The target is the antibiotic biosynthesis monooxygenase of Stackebrandtia albiflava: MSVVTITRFHSDAASEELVARHTALVEATRAVNPGLASTWLGRASDDAWVGVWRWEDAAALDAARRNPPAEAPAVFGLATTTPTVEEVTITDLR

The starting binder is an antibody Fv, its heavy chain (HC) and light chain (LC) each numbered sequentially: VH: EVQLVESGGGLVQPGGSLRLSCAASGFTFSDYEMNWVRQAPGKGLEWVGFIQIKSNGETTEYSTSVKGRFTISRDNSKNTLYLQMNSLRAEDTAVYYCARYRRGGALDFWGQGTLVTVSS VL: DIQMTQSPSSLSASVGDRVTITCRASSSIYFLHWYQQKPGKAPKLLIYDASNLQSGVPSRFSGSGSGTDYTLTISSLQPEDFATYYCQQNKDEKFTFGQGTKLEIK

Here is the predicted structure of the unmutated complex.
């Protein structure tokens, strides 16, 4: 079953810098994890950011958590709050 | 200047309750995640929990040693962080610090601490 | 949860010595921070993100490391450096500290 991770954090970094680091993280993750399907990075408000990543299955997500690329701390180092992650199992996709 | 001042510590019996306060000044309190850290006498530092800012839902996370017994809250209008401690045990005896989150998860400013003693 | 193990638990050293304290994580972490605590005082942030000195921290302090292995070095020990040192990480929404390293004179 597909899994979505929803990551929430604040950052006072320039949007361009955060987007560039997120792009690098996505590229690095896909290079070693074909189970990363799609990714979104968006803003909920001025400094509030939401990352939404869809994984083909829980095993793909678990692999990424055990061995994250160096680009992960490069993104999260810009967070001014502890990033929180919610896991959602997809039961209906249209 | 950034200041954090904890209060509300004291002697309490096992099974009792106590509420700690942390008064913040010198920064925009509502913009910062806040953390509680404790230190039992003669022991190391132990993280207690955090509370997020309002635009992140003020969500909380706790160490396993206190989850279900302790509740972190904040009042941004009073620049105050709270720790409600219930079902206290002897092992909860510690100095309790409030601390401010910094980019990357360091705690860059700490209060002076307030002592909680749980004893019969 | 990720456990942080410091080595040594305590050590004695003389003024002018080079001191090295290590911190090992039970699995890979993102950020490692170092704190100094003197008796009766709150901890103070020394080094954030492995190697960056907090404002006001003397240059004799340095940090290094990545993954699971991290080191705090004091290049020439001064009398005010006798304290307890803690490492800390915060991956996966949980903060954990090492058990501390007590640095004593002689």
């Amino acid at each position: 079953m597909s899994v979505v991770t929803i990551t929430r954090f604040h950052s006072d970094a320039a949007s361009e810098e955060l987007v560039a680091r997120h792009t690098a993280l996505v590229e690095a993750t896909r290079a070693v994890n074909p189970g990363l399907a799609s990714t979104w990075l968006g803003r909920a408000s001025d400094d509030a950011w939401v990352g939404v990543w869809r994984w083909e299955d829980a095993a793909a997500l678990d692999a990424a958590r055990r061995n994250p690329p160096a680009e992960a701390p490069a993104v999260f180092g810009l967070a001014t709050t502890t990033p929180t992650v919610e896991e959602v199992t997809i039961t209906d996709l249209r | 200047e950034v200041q954090l001042v904890e209060s509300g510590g004291g002697l309490v019996q096992p099974g009792g309750s106590l509420r700690l306060s942390c008064a913040a000044s010198g920064f925009t309190f509502s913009d910062y995640e806040m953390n509680w850290v404790r230190q039992a006498p003669g022991k190391g530092l132990e993280w207690v929990g955090f509370i997020q800012i309002k635009s992140n839902g003020e969500t909380t996370e706790y160490s396993t040693s206190v989850k279900g017994r302790f509740t972190i809250s904040r009042d941004n209008s009073k620049n105050t962080l709270y720790l409600q401690m219930n079902s206290l045990r002897a092992e909860d005896t510690a100095v309790y610090y409030c601390a401010r989150y910094r980019r990357g998860g360091a705690l860059d400013f700490w209060g002076q601490g307030t002592l909680v003693t749980v004893s019969s | 949860d990720i456990q942080m193990t410091q080595s040594p638990s305590s050590l004695s050293a003389s003024v002018g010595d080079r001191v090295t304290i290590t911190c090992r994580a039970s699995s890979s972490i993102y950020f490692l921070h170092w704190y100094q605590q003197k008796p009766g005082k709150a901890p103070k942030l020394l080094i954030y993100d492995a190697s960056n000195l907090q404002s006001g921290v003397p240059s004799r302090f340095s940090g290094s490391g990545s993954g699971t292995d991290y080191t705090l070095t004091i290049s020439s020990l001064q009398p005010e450096d006798f304290a307890t040192y803690y490492c800390q990480q915060n991956k996966d929404e949980k903060f954990t500290f090492g058990q501390g390293t007590k640095l004593e004179i002689k």

Every structure and binding outcome here is predicted by a model rather than measured.

Problem. In the binder's CDR-H2, HC Ile53 rests against the target's His10 and Thr81, while HC Ser55 hydrogen-bonds to that histidine. Is HC I53H together with HC S55L harmful or helpful?

Solution. Very harmful, the prediction suggests. The candidate has no reliable placement on the target. Leucine may be too bulky for the serine's place, but either mutation could be responsible. The parent, meaning the best design so far, stays unchanged.

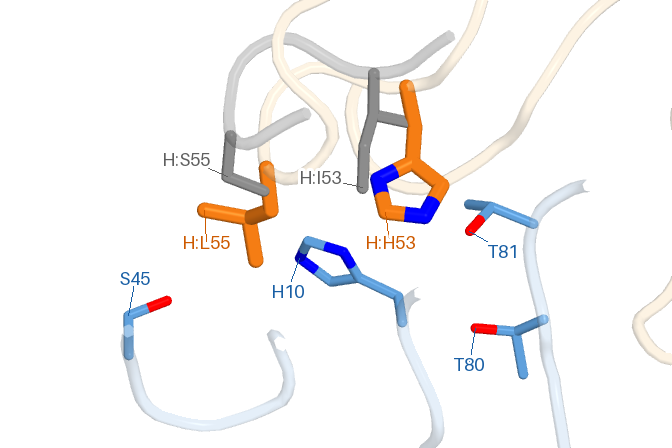
HC I53H and S55L are laid onto the parent's pose near target His10 and Thr81, with old side chains gray, new ones orange and target residues blue. Each close-up shows one of several predicted models, with close polar atoms joined by dashes; some don't hold up in repeat predictions, and the text doesn't count them.

Problem. LC Phe31, in CDR-L1, lies against the target's helical residues Pro73, Phe76 and Gly77. Were the binder to carry LC F31W, how would it fare?

Solution. Likely far worse than the parent. No convincing complex emerges, perhaps because tryptophan's larger ring system cannot fit so close to the helix.

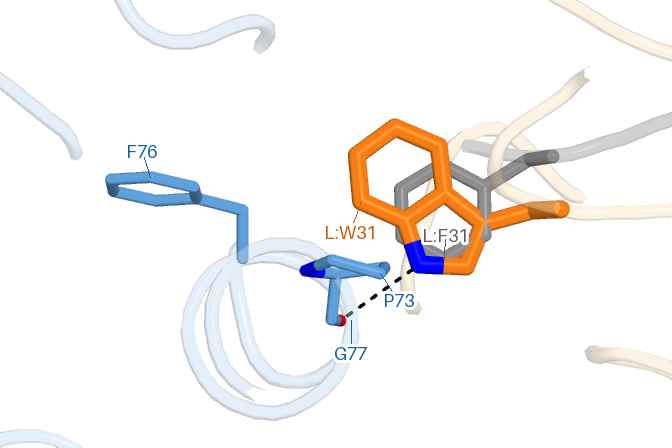
LC F31W is shown beside target Pro73, Phe76 and Gly77.

Problem. HC Phe50 touches target Thr82, and LC Tyr30 covers target Pro68, Ala72, Pro73 and Phe76. State whether HC F50I with LC Y30N is favourable or unfavourable for binding.

Solution. Strongly unfavourable, as modelled, and the binder's position becomes uncertain. Two aromatic rings disappear at once, so lost packing is a plausible cause, though this candidate cannot divide the blame.

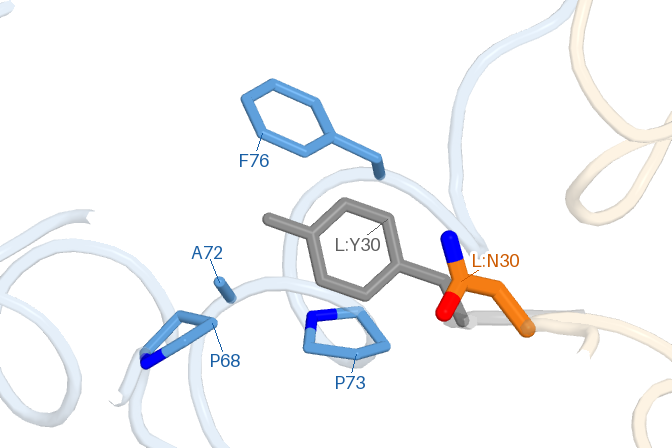
LC Y30N appears with target Pro68, Ala72, Pro73 and Phe76.

Problem. Return to HC Ser55 and its hydrogen bond to target His10. Is HC S55Y alone harmful or helpful?

Solution. Very harmful, by prediction, with no dependable complex to inspect. Tyrosine also has a hydroxyl, but carries it beyond a large ring, and there is probably too little room for that beside the target's strand.

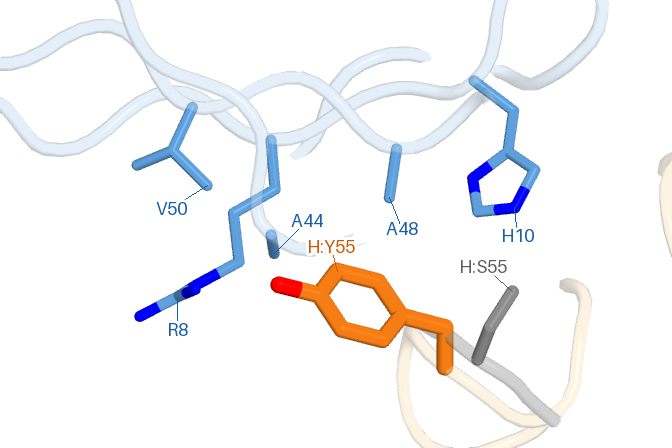
HC S55Y is drawn near target Arg8, His10 and Ala48.

Problem. In CDR-H3, HC Tyr101 lies along target Thr80, Thr81 and Thr82 and hydrogen-bonds to the Thr81 backbone. HC Arg103 forms a salt bridge with target Asp12 and touches Leu78. How would a binder carrying HC Y101F and HC R103N fare?

Solution. Likely far worse than the parent, and its placement is unresolved. Phenylalanine lacks the hydroxyl and asparagine the positive charge, so either mutation might remove a polar anchor.

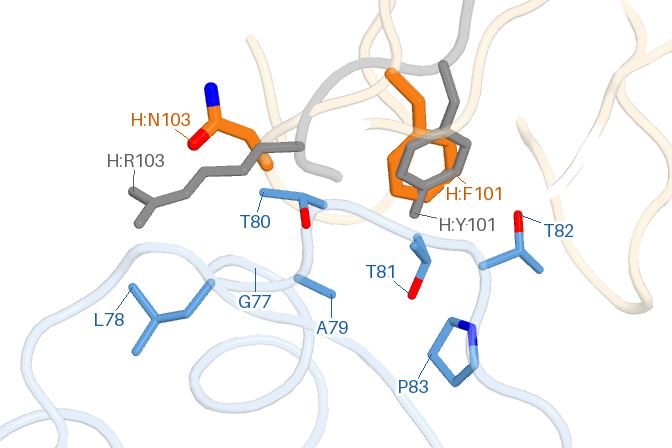
HC Y101F and R103N are shown along the target stretch from Gly77 to Pro83.

Problem. Now take LC Y30N by itself, removing the ring that covers target Pro68, Ala72, Pro73 and Phe76. State whether it is favourable or unfavourable.

Solution. Strongly unfavourable in the prediction, which offers no trustworthy binding arrangement. A short, polar asparagine presumably cannot cover this nonpolar patch. This mutation suffices to account for the earlier result with HC F50I, whose own effect remains unknown.

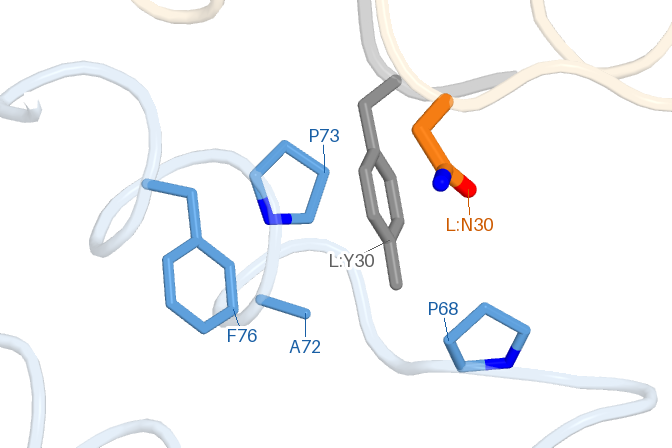
LC Y30N faces target Pro68, Ala72, Pro73 and Phe76.

Problem. Between them, LC Tyr30 and LC Phe31 contact target Pro68, Ala72, Pro73, Phe76 and Gly77. Is LC Y30K with LC F31R harmful or helpful?

Solution. Very harmful, according to the model, which cannot place this candidate with confidence. The patch offers no acidic partner, so burying two positive charges there is probably costly, although their separate effects are unknown.

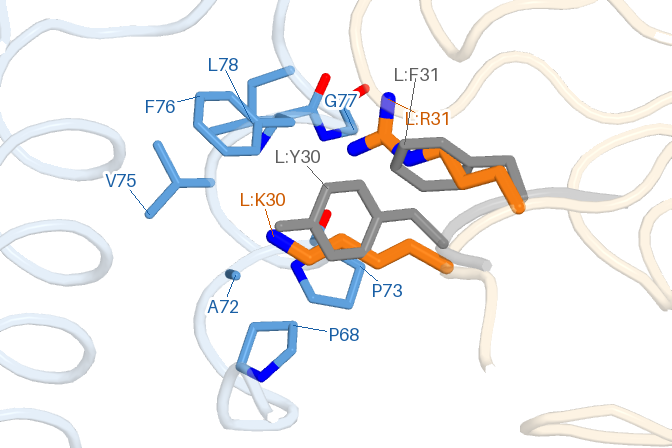
LC Y30K and F31R are laid onto the parent's pose by target Pro68, Pro73, Phe76 and Gly77.

Problem. HC Tyr101 runs alongside the target's loop threonines, Thr80 to Thr82. Were the binder to carry HC Y101D, how would it fare?

Solution. Likely far worse than the parent, with no credible bound structure. Aspartate probably gives up the ring's broad contact while introducing a charge that would rather stay in water.

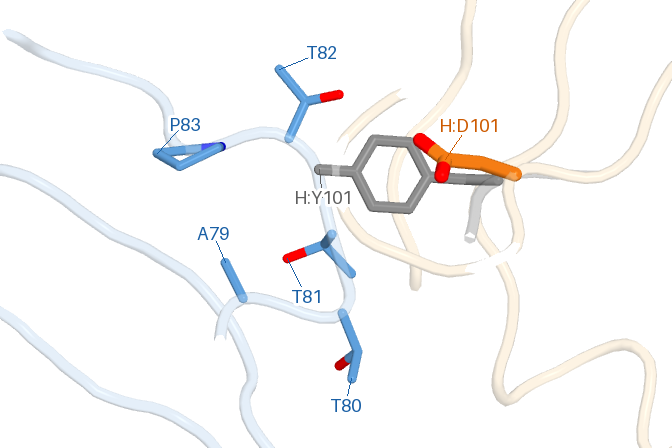
HC Y101D is laid onto the parent's pose beside target Thr80, Thr81 and Thr82.

Problem. LC Y30F removes only the hydroxyl from the ring facing target Pro68, Ala72, Pro73 and Phe76. State whether it is favourable or unfavourable.

Solution. Unfavourable, as computed, though less severely than asparagine. Phenylalanine touches the same target residues, so the contacts do not explain the decline. The hydroxyl seems to contribute something, and tyrosine stays.

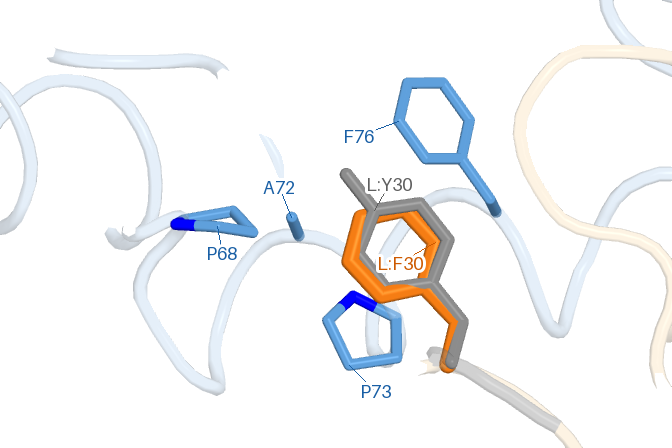
LC Y30F is shown against target Pro68, Ala72, Pro73 and Phe76.

Problem. In CDR-L3, LC Glu93 touches target Thr82 and Thr84 and hydrogen-bonds to the backbone of Val85. Is LC E93M harmful or helpful?

Solution. Helpful, the model suggests, and this candidate becomes the parent. Methionine gives up the hydrogen bond and settles against target Thr84 and Val85, while LC Lys91 gains a hydrogen bond to the backbone of target Arg65. A flexible, uncharged side chain may be easier to bury against this strand than a carboxylate.

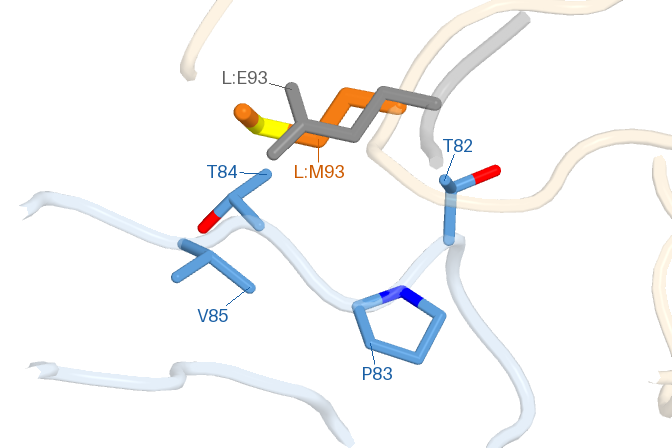
LC E93M appears beside target Thr82, Thr84 and Val85.

Problem. LC Phe31 meets target Pro73, Phe76 and Gly77, and LC Phe95 leans on target Thr82. How would the binder fare with LC F31I and LC F95L?

Solution. Likely far worse than the parent. LC Ile31 keeps target Pro73 and Phe76 but loses Gly77, and LC Leu95 makes no lasting contact. LC Met93 trades target Val85 for Thr82, and HC Gln52 loses a hydrogen bond to target Thr81. New backbone hydrogen bonds from HC Gly104 to target Gly77 and Ala79 apparently do not compensate. Either smaller side chain may leave a gap.

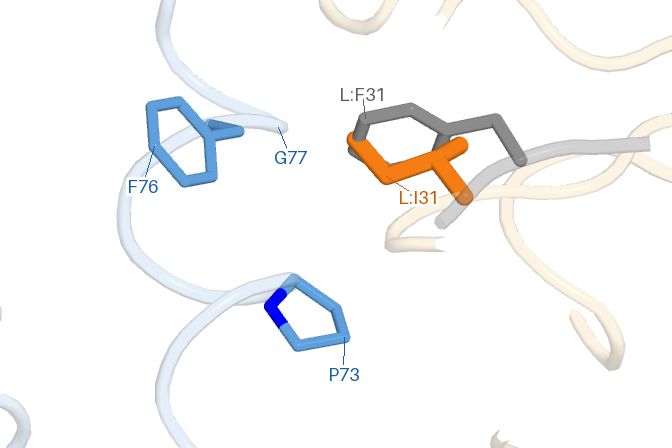
LC F31I is drawn with target Pro73, Phe76 and Gly77.

Problem. HC Asn56 hydrogen-bonds to target Thr81, while LC Ser28 only grazes target Arg66 and Pro68. State whether HC N56Q with LC S28I is favourable or unfavourable.

Solution. Favourable, as predicted, and both mutations pass into the parent. HC Gln56 contacts target Arg8 and Phe9, and hydrogen-bonds to Thr81, Thr84 and the backbones of Arg8 and Thr82. LC Ile28 rests on target Pro68, while HC Gln52 loses its bond to target Thr81. Glutamine's longer reach and isoleucine's nonpolar surface could each help, but neither can take sole credit.

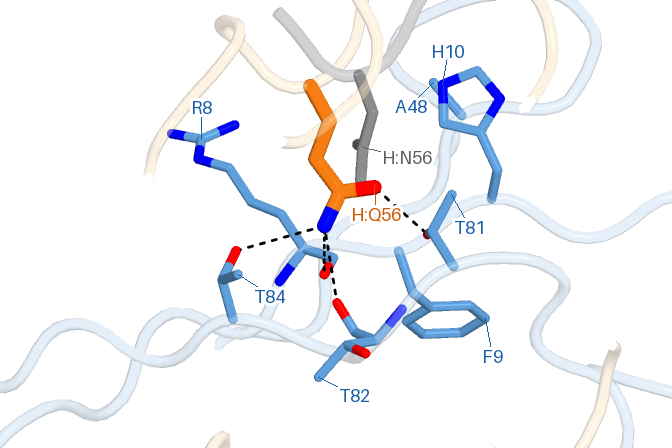
HC N56Q is shown among target Arg8, Phe9, Thr81, Thr82 and Thr84.

Problem. LC Phe31 still lies against target Pro73, Phe76 and Gly77. Is LC F31N harmful or helpful?

Solution. Helpful, by prediction, so it joins the parent. Asparagine exchanges the ring's packing for a hydrogen bond to the backbone of target Pro73. Elsewhere, HC Tyr101 regains its bond to the target's Thr81 backbone. HC Gln56 shifts its packing from target Arg8 to His10 and Thr81, dropping its bonds to Thr82 and Thr84. A compact amide may suit LC position 31 because it can satisfy an exposed backbone carbonyl, which phenylalanine cannot.

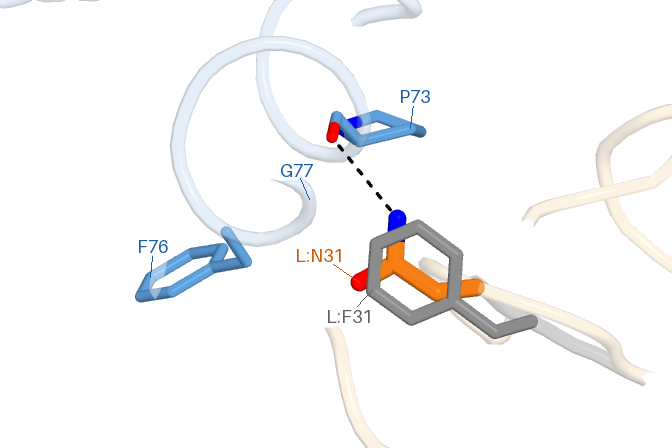
LC F31N sits beside target Pro73, Phe76 and Gly77.

Problem. HC Gln56 now touches target His10 and Thr81, and hydrogen-bonds to Thr81 and the Arg8 backbone. Were the binder to carry HC Q56V, how would it fare?

Solution. Likely on par with the parent, which keeps glutamine. Valine makes no hydrogen bonds but nestles against target Phe9, His10 and Thr81, and HC Glu33 gains contact with that threonine. The bonds from HC Ser55 to target His10 and from LC Lys91 to target Arg65 disappear. Nonpolar contact may roughly offset the polar losses.

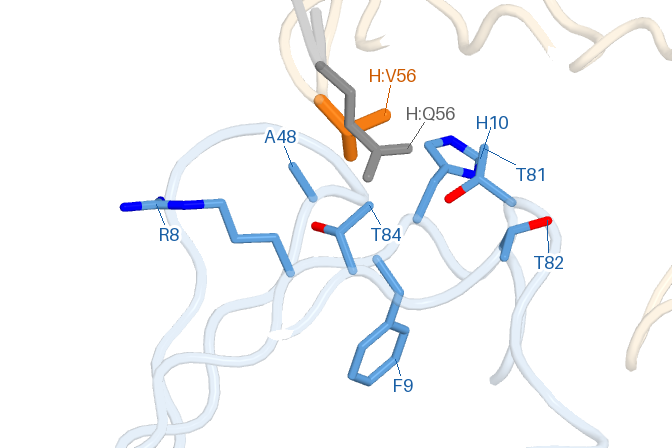
HC Q56V appears with target Arg8, Phe9, His10 and Thr81.

Problem. HC Arg102 only brushes target Asp12, Ala79 and Thr80. State whether HC R102Q is favourable or unfavourable.

Solution. Neither; it looks neutral in the model, and the parent is retained. Glutamine just skims target Ala79 and Thr80, suggesting that this position is too peripheral for its charge to matter much.

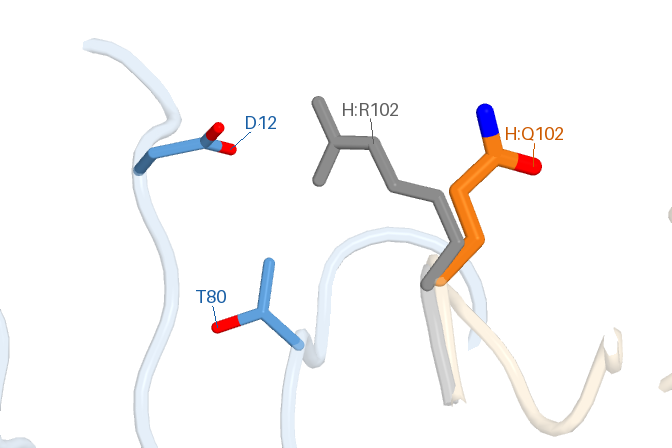
HC R102Q is drawn near target Asp12 and Thr80.

The best design overall carries HC N56Q with LC S28I, F31N and E93M. It is predicted to fare far better than the starting binder, and its interface is modelled with confidence.

Its sequence is: VH: EVQLVESGGGLVQPGGSLRLSCAASGFTFSDYEMNWVRQAPGKGLEWVGFIQIKSQGETTEYSTSVKGRFTISRDNSKNTLYLQMNSLRAEDTAVYYCARYRRGGALDFWGQGTLVTVSS VL: DIQMTQSPSSLSASVGDRVTITCRASSIIYNLHWYQQKPGKAPKLLIYDASNLQSGVPSRFSGSGSGTDYTLTISSLQPEDFATYYCQQNKDMKFTFGQGTKLEIK

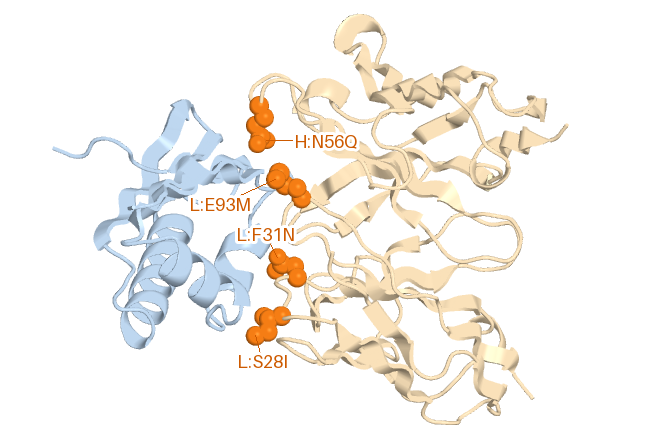
The whole final complex shows the target in pale blue and the binder in pale orange, with side chains that differ from the start as orange spheres.

What, then, does this target want from a binder? Around its Thr80 to Thr82 loop, the predictions favour aromatic packing combined with hydrogen bonds. HC Tyr101 provides both, HC Phe50 adds packing, and HC Glu33 and HC Gln52 bond to the backbone of target Thr82. Nearby, HC Arg103 pairs with target Asp12, and HC Gly104 bonds to the backbone of target Ala79. Of these binder residues, only Tyr101 is tested alone.

Beside the target's Arg8 to His10 strand, the predictions favour a small serine at HC 55 and accept either glutamine or valine at HC 56. Against target Thr84, they prefer methionine to glutamate at LC 93. On the patch from target Pro68 to Gly77, they favour tyrosine at LC 30 for coverage and asparagine at LC 31 for a backbone hydrogen bond, with isoleucine at LC 28 possibly helping at the edge.

The changes to avoid, as modelled, are added bulk at HC 55, tryptophan at LC 31, aspartate at HC 101, loss of the tyrosine at LC 30, paired positive charges against the nonpolar patch, and smaller aliphatic side chains at LC 31 and LC 95 together.